Mutating a minibinder against a Dolichospermum calcium-binding protein

The target is a calcium-binding protein from an unclassified Dolichospermum, possibly just one domain of it.

Target sequence: LSPVGDNNIFGGSGADTIDVSKSDRAFGGSGNDTFYALDGQGGNRLSGGVGDDTFFLGAGDRALGGEGNDIFYVQEGGDNLISGGAGADKFYILTGDIPATTNTIVDFDMGTDVLGIRGQGASFDFNDLTLIDNSIIVGSTTIAILNGFDTTRLTATNFSFV

Starting binder: DRERRLLEQRRELFRQAEEFAQQGRELSEEELRALLRRFDIKSFTDEQIQFAADLLDMASPENARRFQAIYRELAAQ

Predicted structure:
């Protein structure tokens, strides 16, 4: 973790592990990199670069997966703007502790990307979702916005449940 | 198809913004105008433009500020 924030962090080549805190700017570079922003104070700007990268997002972060098959975990927080980029990307949303504010994916590709819905139990499936306009809703809570995308086009194949 | 083209426009804008961010420098107004002119900017949402600006901010906050100002100017035409 960067204790002060507002830092520029470069992973370079190889598989890197990058911890961010507040308003940090981090580039993974090449290789399969992992970003930890869960304990941060938000405002971080993260770029995975090339490779299969993994992001553990907090609140108010901005993350670009880049090229490759990237994975985003949204556990606690909200107000994240996320781009998977090219490749087959996965966005896991933990709904047991539903964020106070909505997370937004700015370039969802229904041909390659998957939304993972976690924390609802084994019997929860696609038929329990409400898809309206650009929103994905569980119960009365909007858990994700697919910006610029009509969520009524999605089918069960676009989701993963556990 | 139109929706595939729009998705590819967004991806390319984000890729270009990230590439400039890695250069670690301030971009000129001319460079930022040239970037925006490559795209159908009226097809982007405010959130998509903000995301690109946030990537450009990684090198300099001034890049983000100028990008947003030029975007608003061009979108109003």

All structures and binding outcomes here are computational estimates, and none has been measured.

The first variant combines D57Q and M58Q in the binder's third helix. Asp57 forms salt bridges with the target's Arg25 and Arg45, while Met58 lies against those arginines and Phe27. After these mutations, the binder is predicted to bind far more loosely. No reliable bound arrangement emerges, so there are no new contacts to read. Losing both a complementary charge and a hydrophobic side chain could explain it, and the starting design remains the current lead.

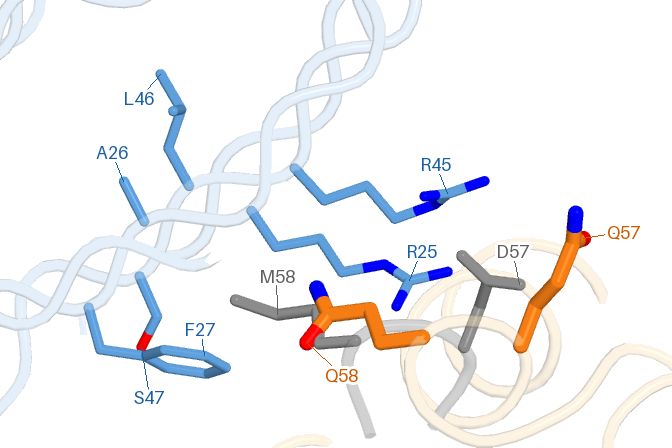
D57Q and M58Q near target Arg25, Phe27 and Arg45, with old side chains gray, new ones orange and target residues blue. Here and below, any dashes link polar atoms that lie close in one sampled model; some don't hold up in repeat predictions, and the text doesn't count them.

Next come R11Q and E47Q. Binder Arg11, in the first helix, pairs with target Asp109 and hydrogen bonds to the Gly85 backbone; Glu47, in the third, hydrogen bonds to target Asn147. Placed in the current lead, the pair favorably shifts predicted binding, and both carry forward. The glutamines keep those hydrogen bonds, Gln11 touches Asp107, and binder Gln48 gains a bond to the Asn147 backbone. The Asp109 salt bridge seems dispensable, though neither mutation can take the credit alone.

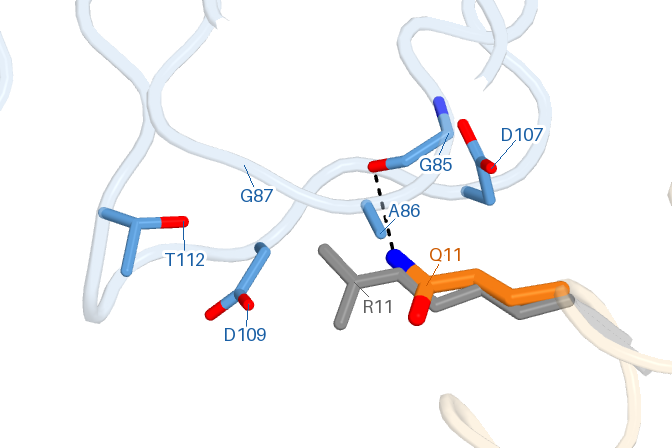
R11Q with target Gly85, Asp107 and Asp109.

F14N replaces a first-helix ring that rests on target Ser83, Val106 and Asp107. Swap it in and the binder ends up much weaker in the prediction. Asn14 only grazes the surface, probably being too small and polar to cover Val106.

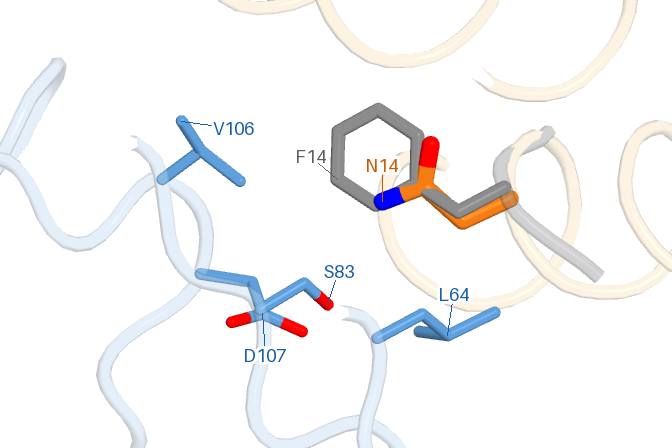
F14N with target Leu64, Ser83, Val106 and Asp107.

F51P changes a third-helix residue nestled among target Arg62, Ala63, Leu64, Leu81, Ile82, Ser83 and Val106. Given this mutation, the model expects greatly diminished binding. Pro51 hardly reaches the patch, and binder Phe14 loses its contacts too. Proline likely leaves a hydrophobic gap while also straining the helix.

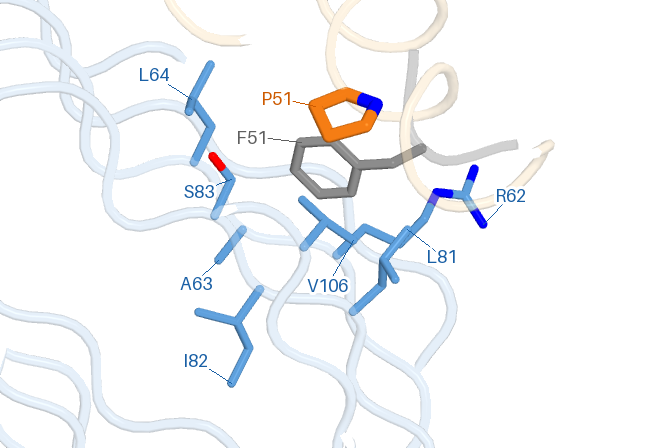
F51P with target Arg62, Leu64, Leu81, Ser83 and Val106.

M58R puts a positive charge where methionine meets target Arg25, Phe27 and Arg45. With it in place, predicted binding is far weaker than for the current lead. Arg58 reaches the same residues, but binder Ala21 loses touch with Phe27. Crowding a cation between target arginines is plausibly costly.

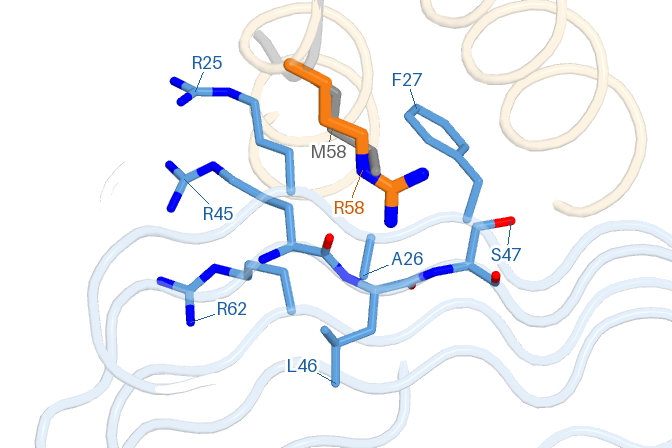
M58R with target Arg25, Phe27 and Arg45.

Q48S and L55Y come together in the third helix, where Gln48 hydrogen bonds to the backbone of target Val106 and Asn147, and Leu55 touches target Leu64. After both mutations, the binder is expected to bind more loosely. Tyr55 adds hydrogen bonds to the backbone of Leu46, Arg62 and Leu64, while Ser48 bonds to Asn147 but no longer to Val106. The shorter reach of serine may matter, but this variant cannot separate the two effects.

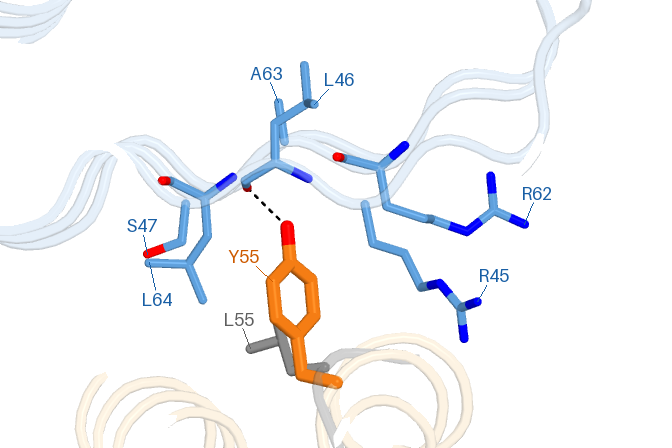
L55Y with target Leu46, Arg62 and Leu64.

M58W brings a large ring to the binder's contact with target Arg25, Phe27 and Arg45. In the current lead, it unfavorably shifts predicted binding. Trp58 lies against Asn8, Arg25, Ala26 and Phe27 but leaves Arg45, and binder Ala21 again loses Phe27. Hydrophobicity alone seems insufficient, so methionine's slim, flexible shape may count.

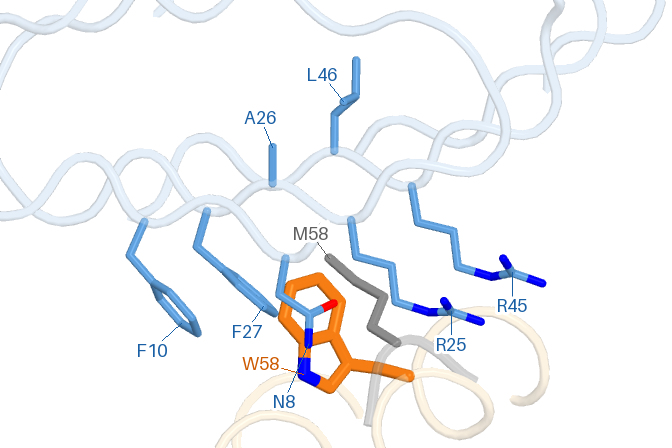
M58W with target Asn8, Arg25, Ala26, Phe27 and Arg45.

R15K is paired with D54F. Binder Arg15, in the first helix, has no steady target contact, while Asp54, in the third, forms a salt bridge with target Arg62. Swap these in and the modelled binder ends up much weaker. Lys15 finds target Glu67 and Phe54 touches Arg62 and Leu81, but binder Phe51 loses Arg62. The missing Asp54 charge is a reasonable suspect, though it is not isolated here.

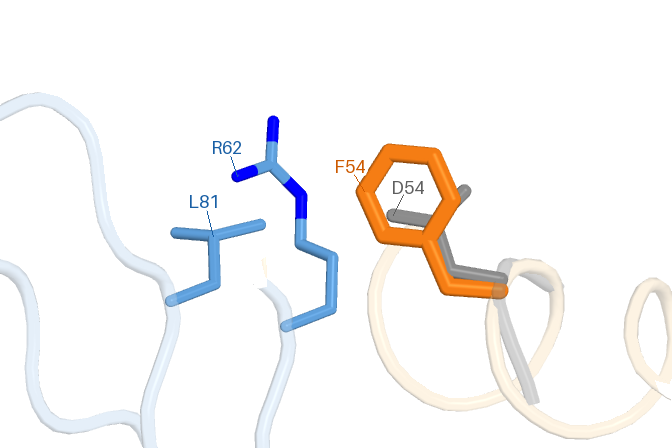
D54F with target Arg62 and Leu81.

F14L and M58I alter the binder's ring over target Ser83, Val106 and Asp107 and its methionine beside Phe27. Given these mutations, the model expects sharply diminished binding. Leu14 contacts Leu64 instead of the ring's partners. Ile58 keeps methionine's neighbors, though binder Asp57 loses its backbone hydrogen bond to Arg25. Both replacements are hydrophobic, which suggests that shape matters at one or both sites.

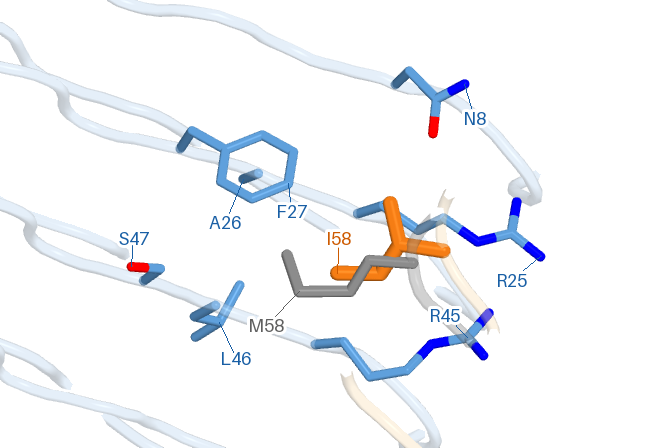
M58I with target Arg25, Phe27 and Arg45.

Q47V removes the binder amide that hydrogen bonds to target Asn147. With valine in place, predicted binding is stronger, and this variant becomes the current lead. Val47 still touches Asn147 and now meets Leu81, although binder Gln48 loses its bond to the Asn147 backbone. Extending the hydrophobic contact beside binder Phe51 apparently outweighs the lost hydrogen bonds.

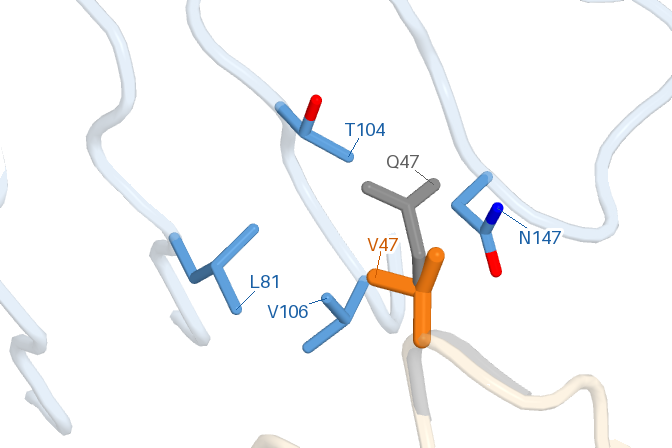
Q47V with target Leu81, Thr104, Val106 and Asn147.

Q11N shortens the binder side chain that hydrogen bonds to the target's Gly85 backbone. After this mutation, the binder is predicted to bind more loosely. Asn11 only brushes Gly85 and Asp107. Arginine and glutamine both make the bond, so asparagine is probably just too short.

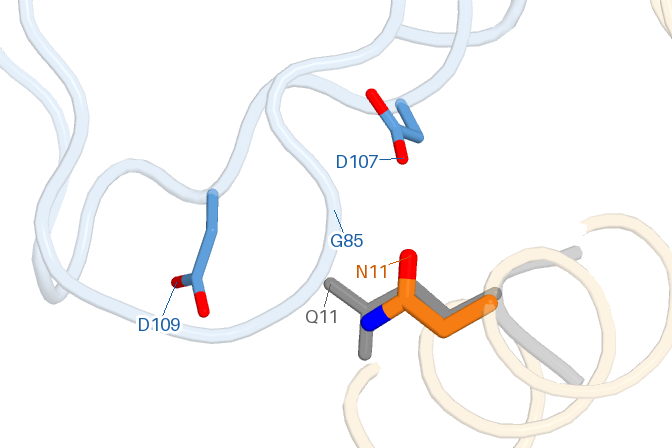
Q11N with target Gly85, Asp107 and Asp109.

D54P replaces the binder's salt bridge partner for target Arg62. Placed in the current lead, it causes a large unfavorable shift in predicted binding. Pro54 touches Arg45 instead, and binder Leu55 loses Leu64. Like phenylalanine here, proline cannot pair with the arginine's charge, and it may distort the helix as well.

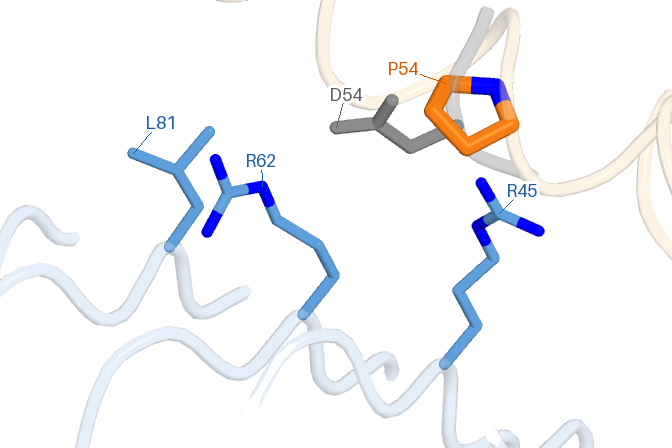
D54P with target Arg45, Arg62 and Leu81.

Q11E and F14H change the binder's hydrogen bond donor to target Gly85 and its ring over Val106. Swap in both and the binder ends up far weaker in the model. Glu11 loses the bond and sits near the like charges of target Asp107 and Asp109, while His14 makes only glancing contact. Repulsion and poorer hydrophobic cover could each contribute.

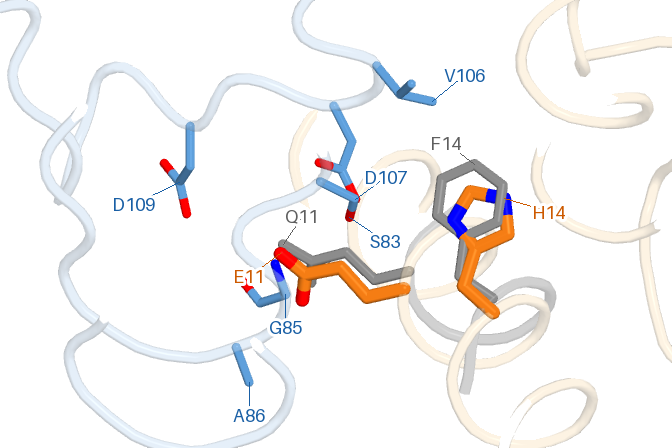
Q11E and F14H with target Gly85, Val106, Asp107 and Asp109.

R10E reverses the charge of a first-helix residue that only skims target Val106. Given this mutation, the model expects greatly diminished binding. Glu10 sits against target Asp107, and the binder loses Val47's contact with Leu81 and Gln48's bond to Val106. Arg10 may help through its charge near this acidic loop, despite making little direct contact.

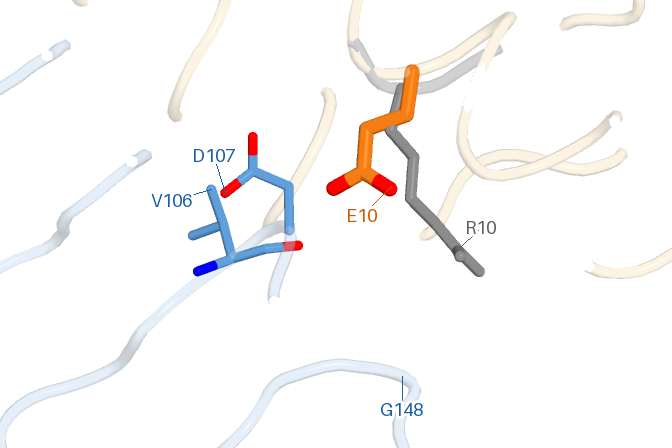
R10E with target Val106, Asp107 and Gly148.

E3Q and R10S remove two first-helix charges: Glu3, which pairs with target Arg153, and Arg10, at the edge of Val106. With both in place, predicted binding is weaker than for the current lead. Neither new residue makes much contact, and the same Val47 and Gln48 interactions disappear as with R10E, hinting that position 10 is responsible.

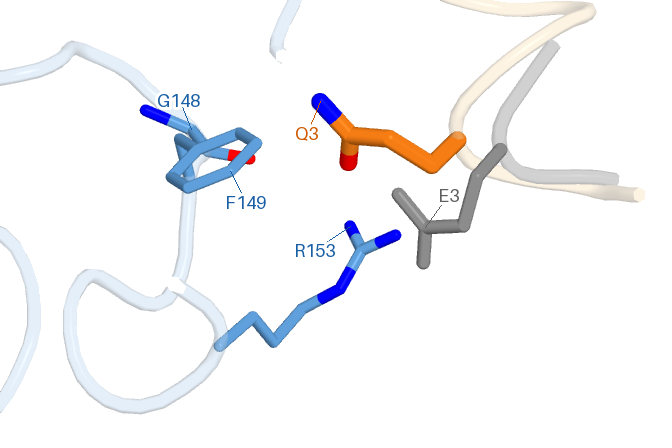
E3Q with target Gly148, Phe149 and Arg153.

E3Q now appears alone, neutralizing the binder's partner for target Arg153. After this mutation, the binder is expected to bind about as before, and the current lead stays. Gln3 still rests against Arg153. That salt bridge looks optional, which points to R10S as the main cost in the previous variant.

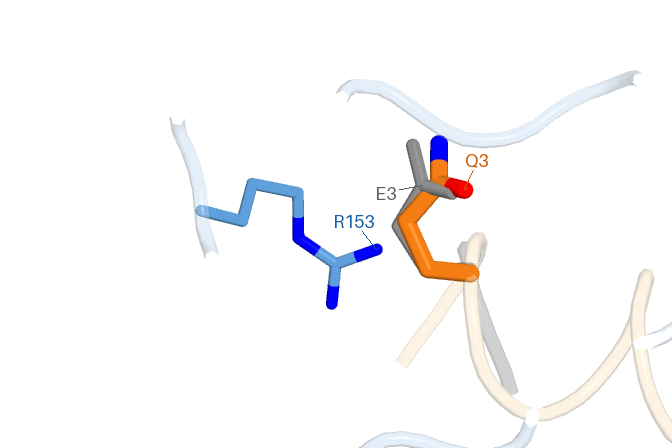
E3Q with target Arg153.

L55Y, on its own, enlarges the binder residue touching target Leu64. It leaves predicted binding roughly where it was and is not kept. Tyr55 again bonds to the backbone of Leu46, Arg62 and Leu64, but binder Asp57 loses its salt bridge to Arg25, so gains and losses may cancel. This also implicates Q48S in the earlier pair, although the binder then had Gln47.

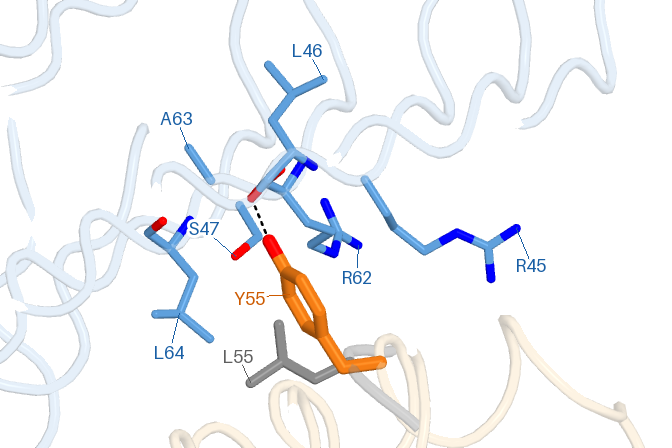
L55Y with target Arg45, Leu46, Arg62 and Leu64.

F51Y adds a hydroxyl to the binder ring seated among target Leu64, Leu81, Val106 and their neighbors. Swap it in and the predicted binder ends up much weaker. Tyr51 hydrogen bonds to the Ala63 backbone but no longer lies against Arg62 or Leu64, and binder Gln11 loses its bond to Gly85. Accommodating the hydroxyl probably disturbs a close fit.

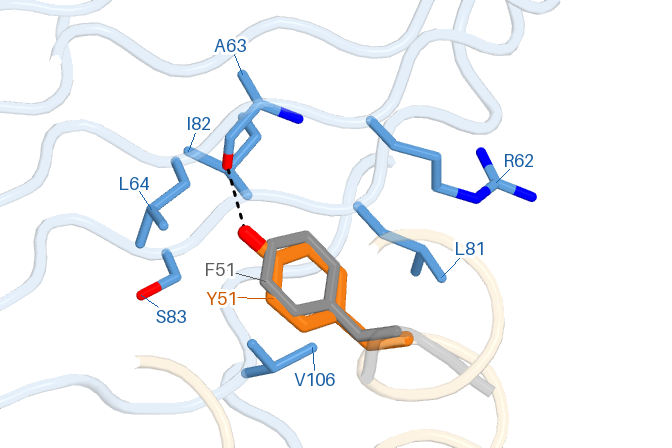
F51Y with target Ala63, Leu64, Leu81 and Val106.

F14L and F51M replace the binder rings that both touch target Ser83 and Val106. Given these mutations, the model expects severely diminished binding. Leu14 has only faint contacts, and Met51 keeps Ala63, Leu64, Leu81 and Val106 but loses Arg62, Ile82 and Ser83. Their separate costs are unknown, but the aliphatic pair seems to cover this surface less well.

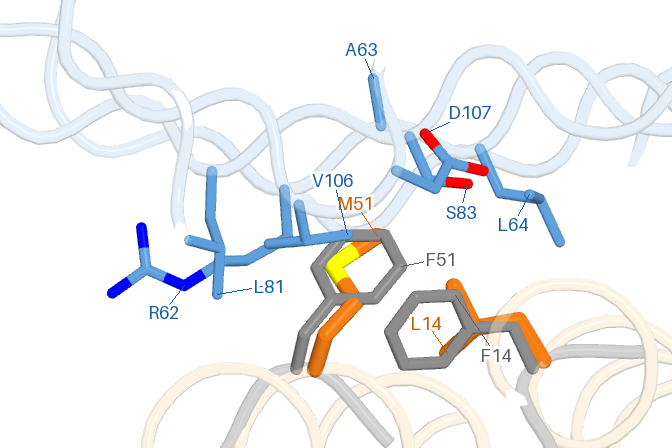
F14L and F51M with target Leu64, Leu81, Ser83 and Val106.

The best design overall is the one reached with Q47V, which differs from the start by R11Q and E47V. It has a confidently modelled interface and is predicted to bind more tightly than the starting binder.

Final binder: DRERRLLEQRQELFRQAEEFAQQGRELSEEELRALLRRFDIKSFTDVQIQFAADLLDMASPENARRFQAIYRELAAQ

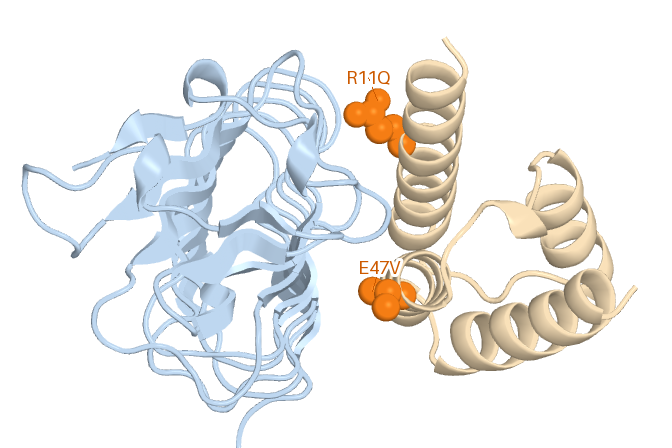
The final complex, with the target pale blue, the binder pale orange and side chains that differ from the start as orange spheres.

For this target, the predictions favor phenylalanine at binder positions 14 and 51, covering the strand surface around target Leu64, Leu81, Ser83 and Val106, with valine at 47 extending the contact with Leu81. Toward target Arg25, Phe27, Arg45 and Arg62, they favor a flexible methionine at binder position 58 and aspartates at 54 and 57, though Asp57 is never changed alone. Near the target's Gly85 and acidic loop, they favor keeping binder Arg10 and a donor as long as glutamine at 11. Binder Gln48 also seems worth keeping for its bond to the Val106 backbone, while position 3 tolerates glutamine and 55 tolerates tyrosine.

The predictions disfavor acidic side chains near target Asp107 and Asp109, positive charge or a bulky ring at binder position 58, proline within the third helix, and smaller or more polar replacements for either phenylalanine. An added hydrogen bond is no guarantee of better predicted binding, particularly when it disturbs the hydrophobic fit.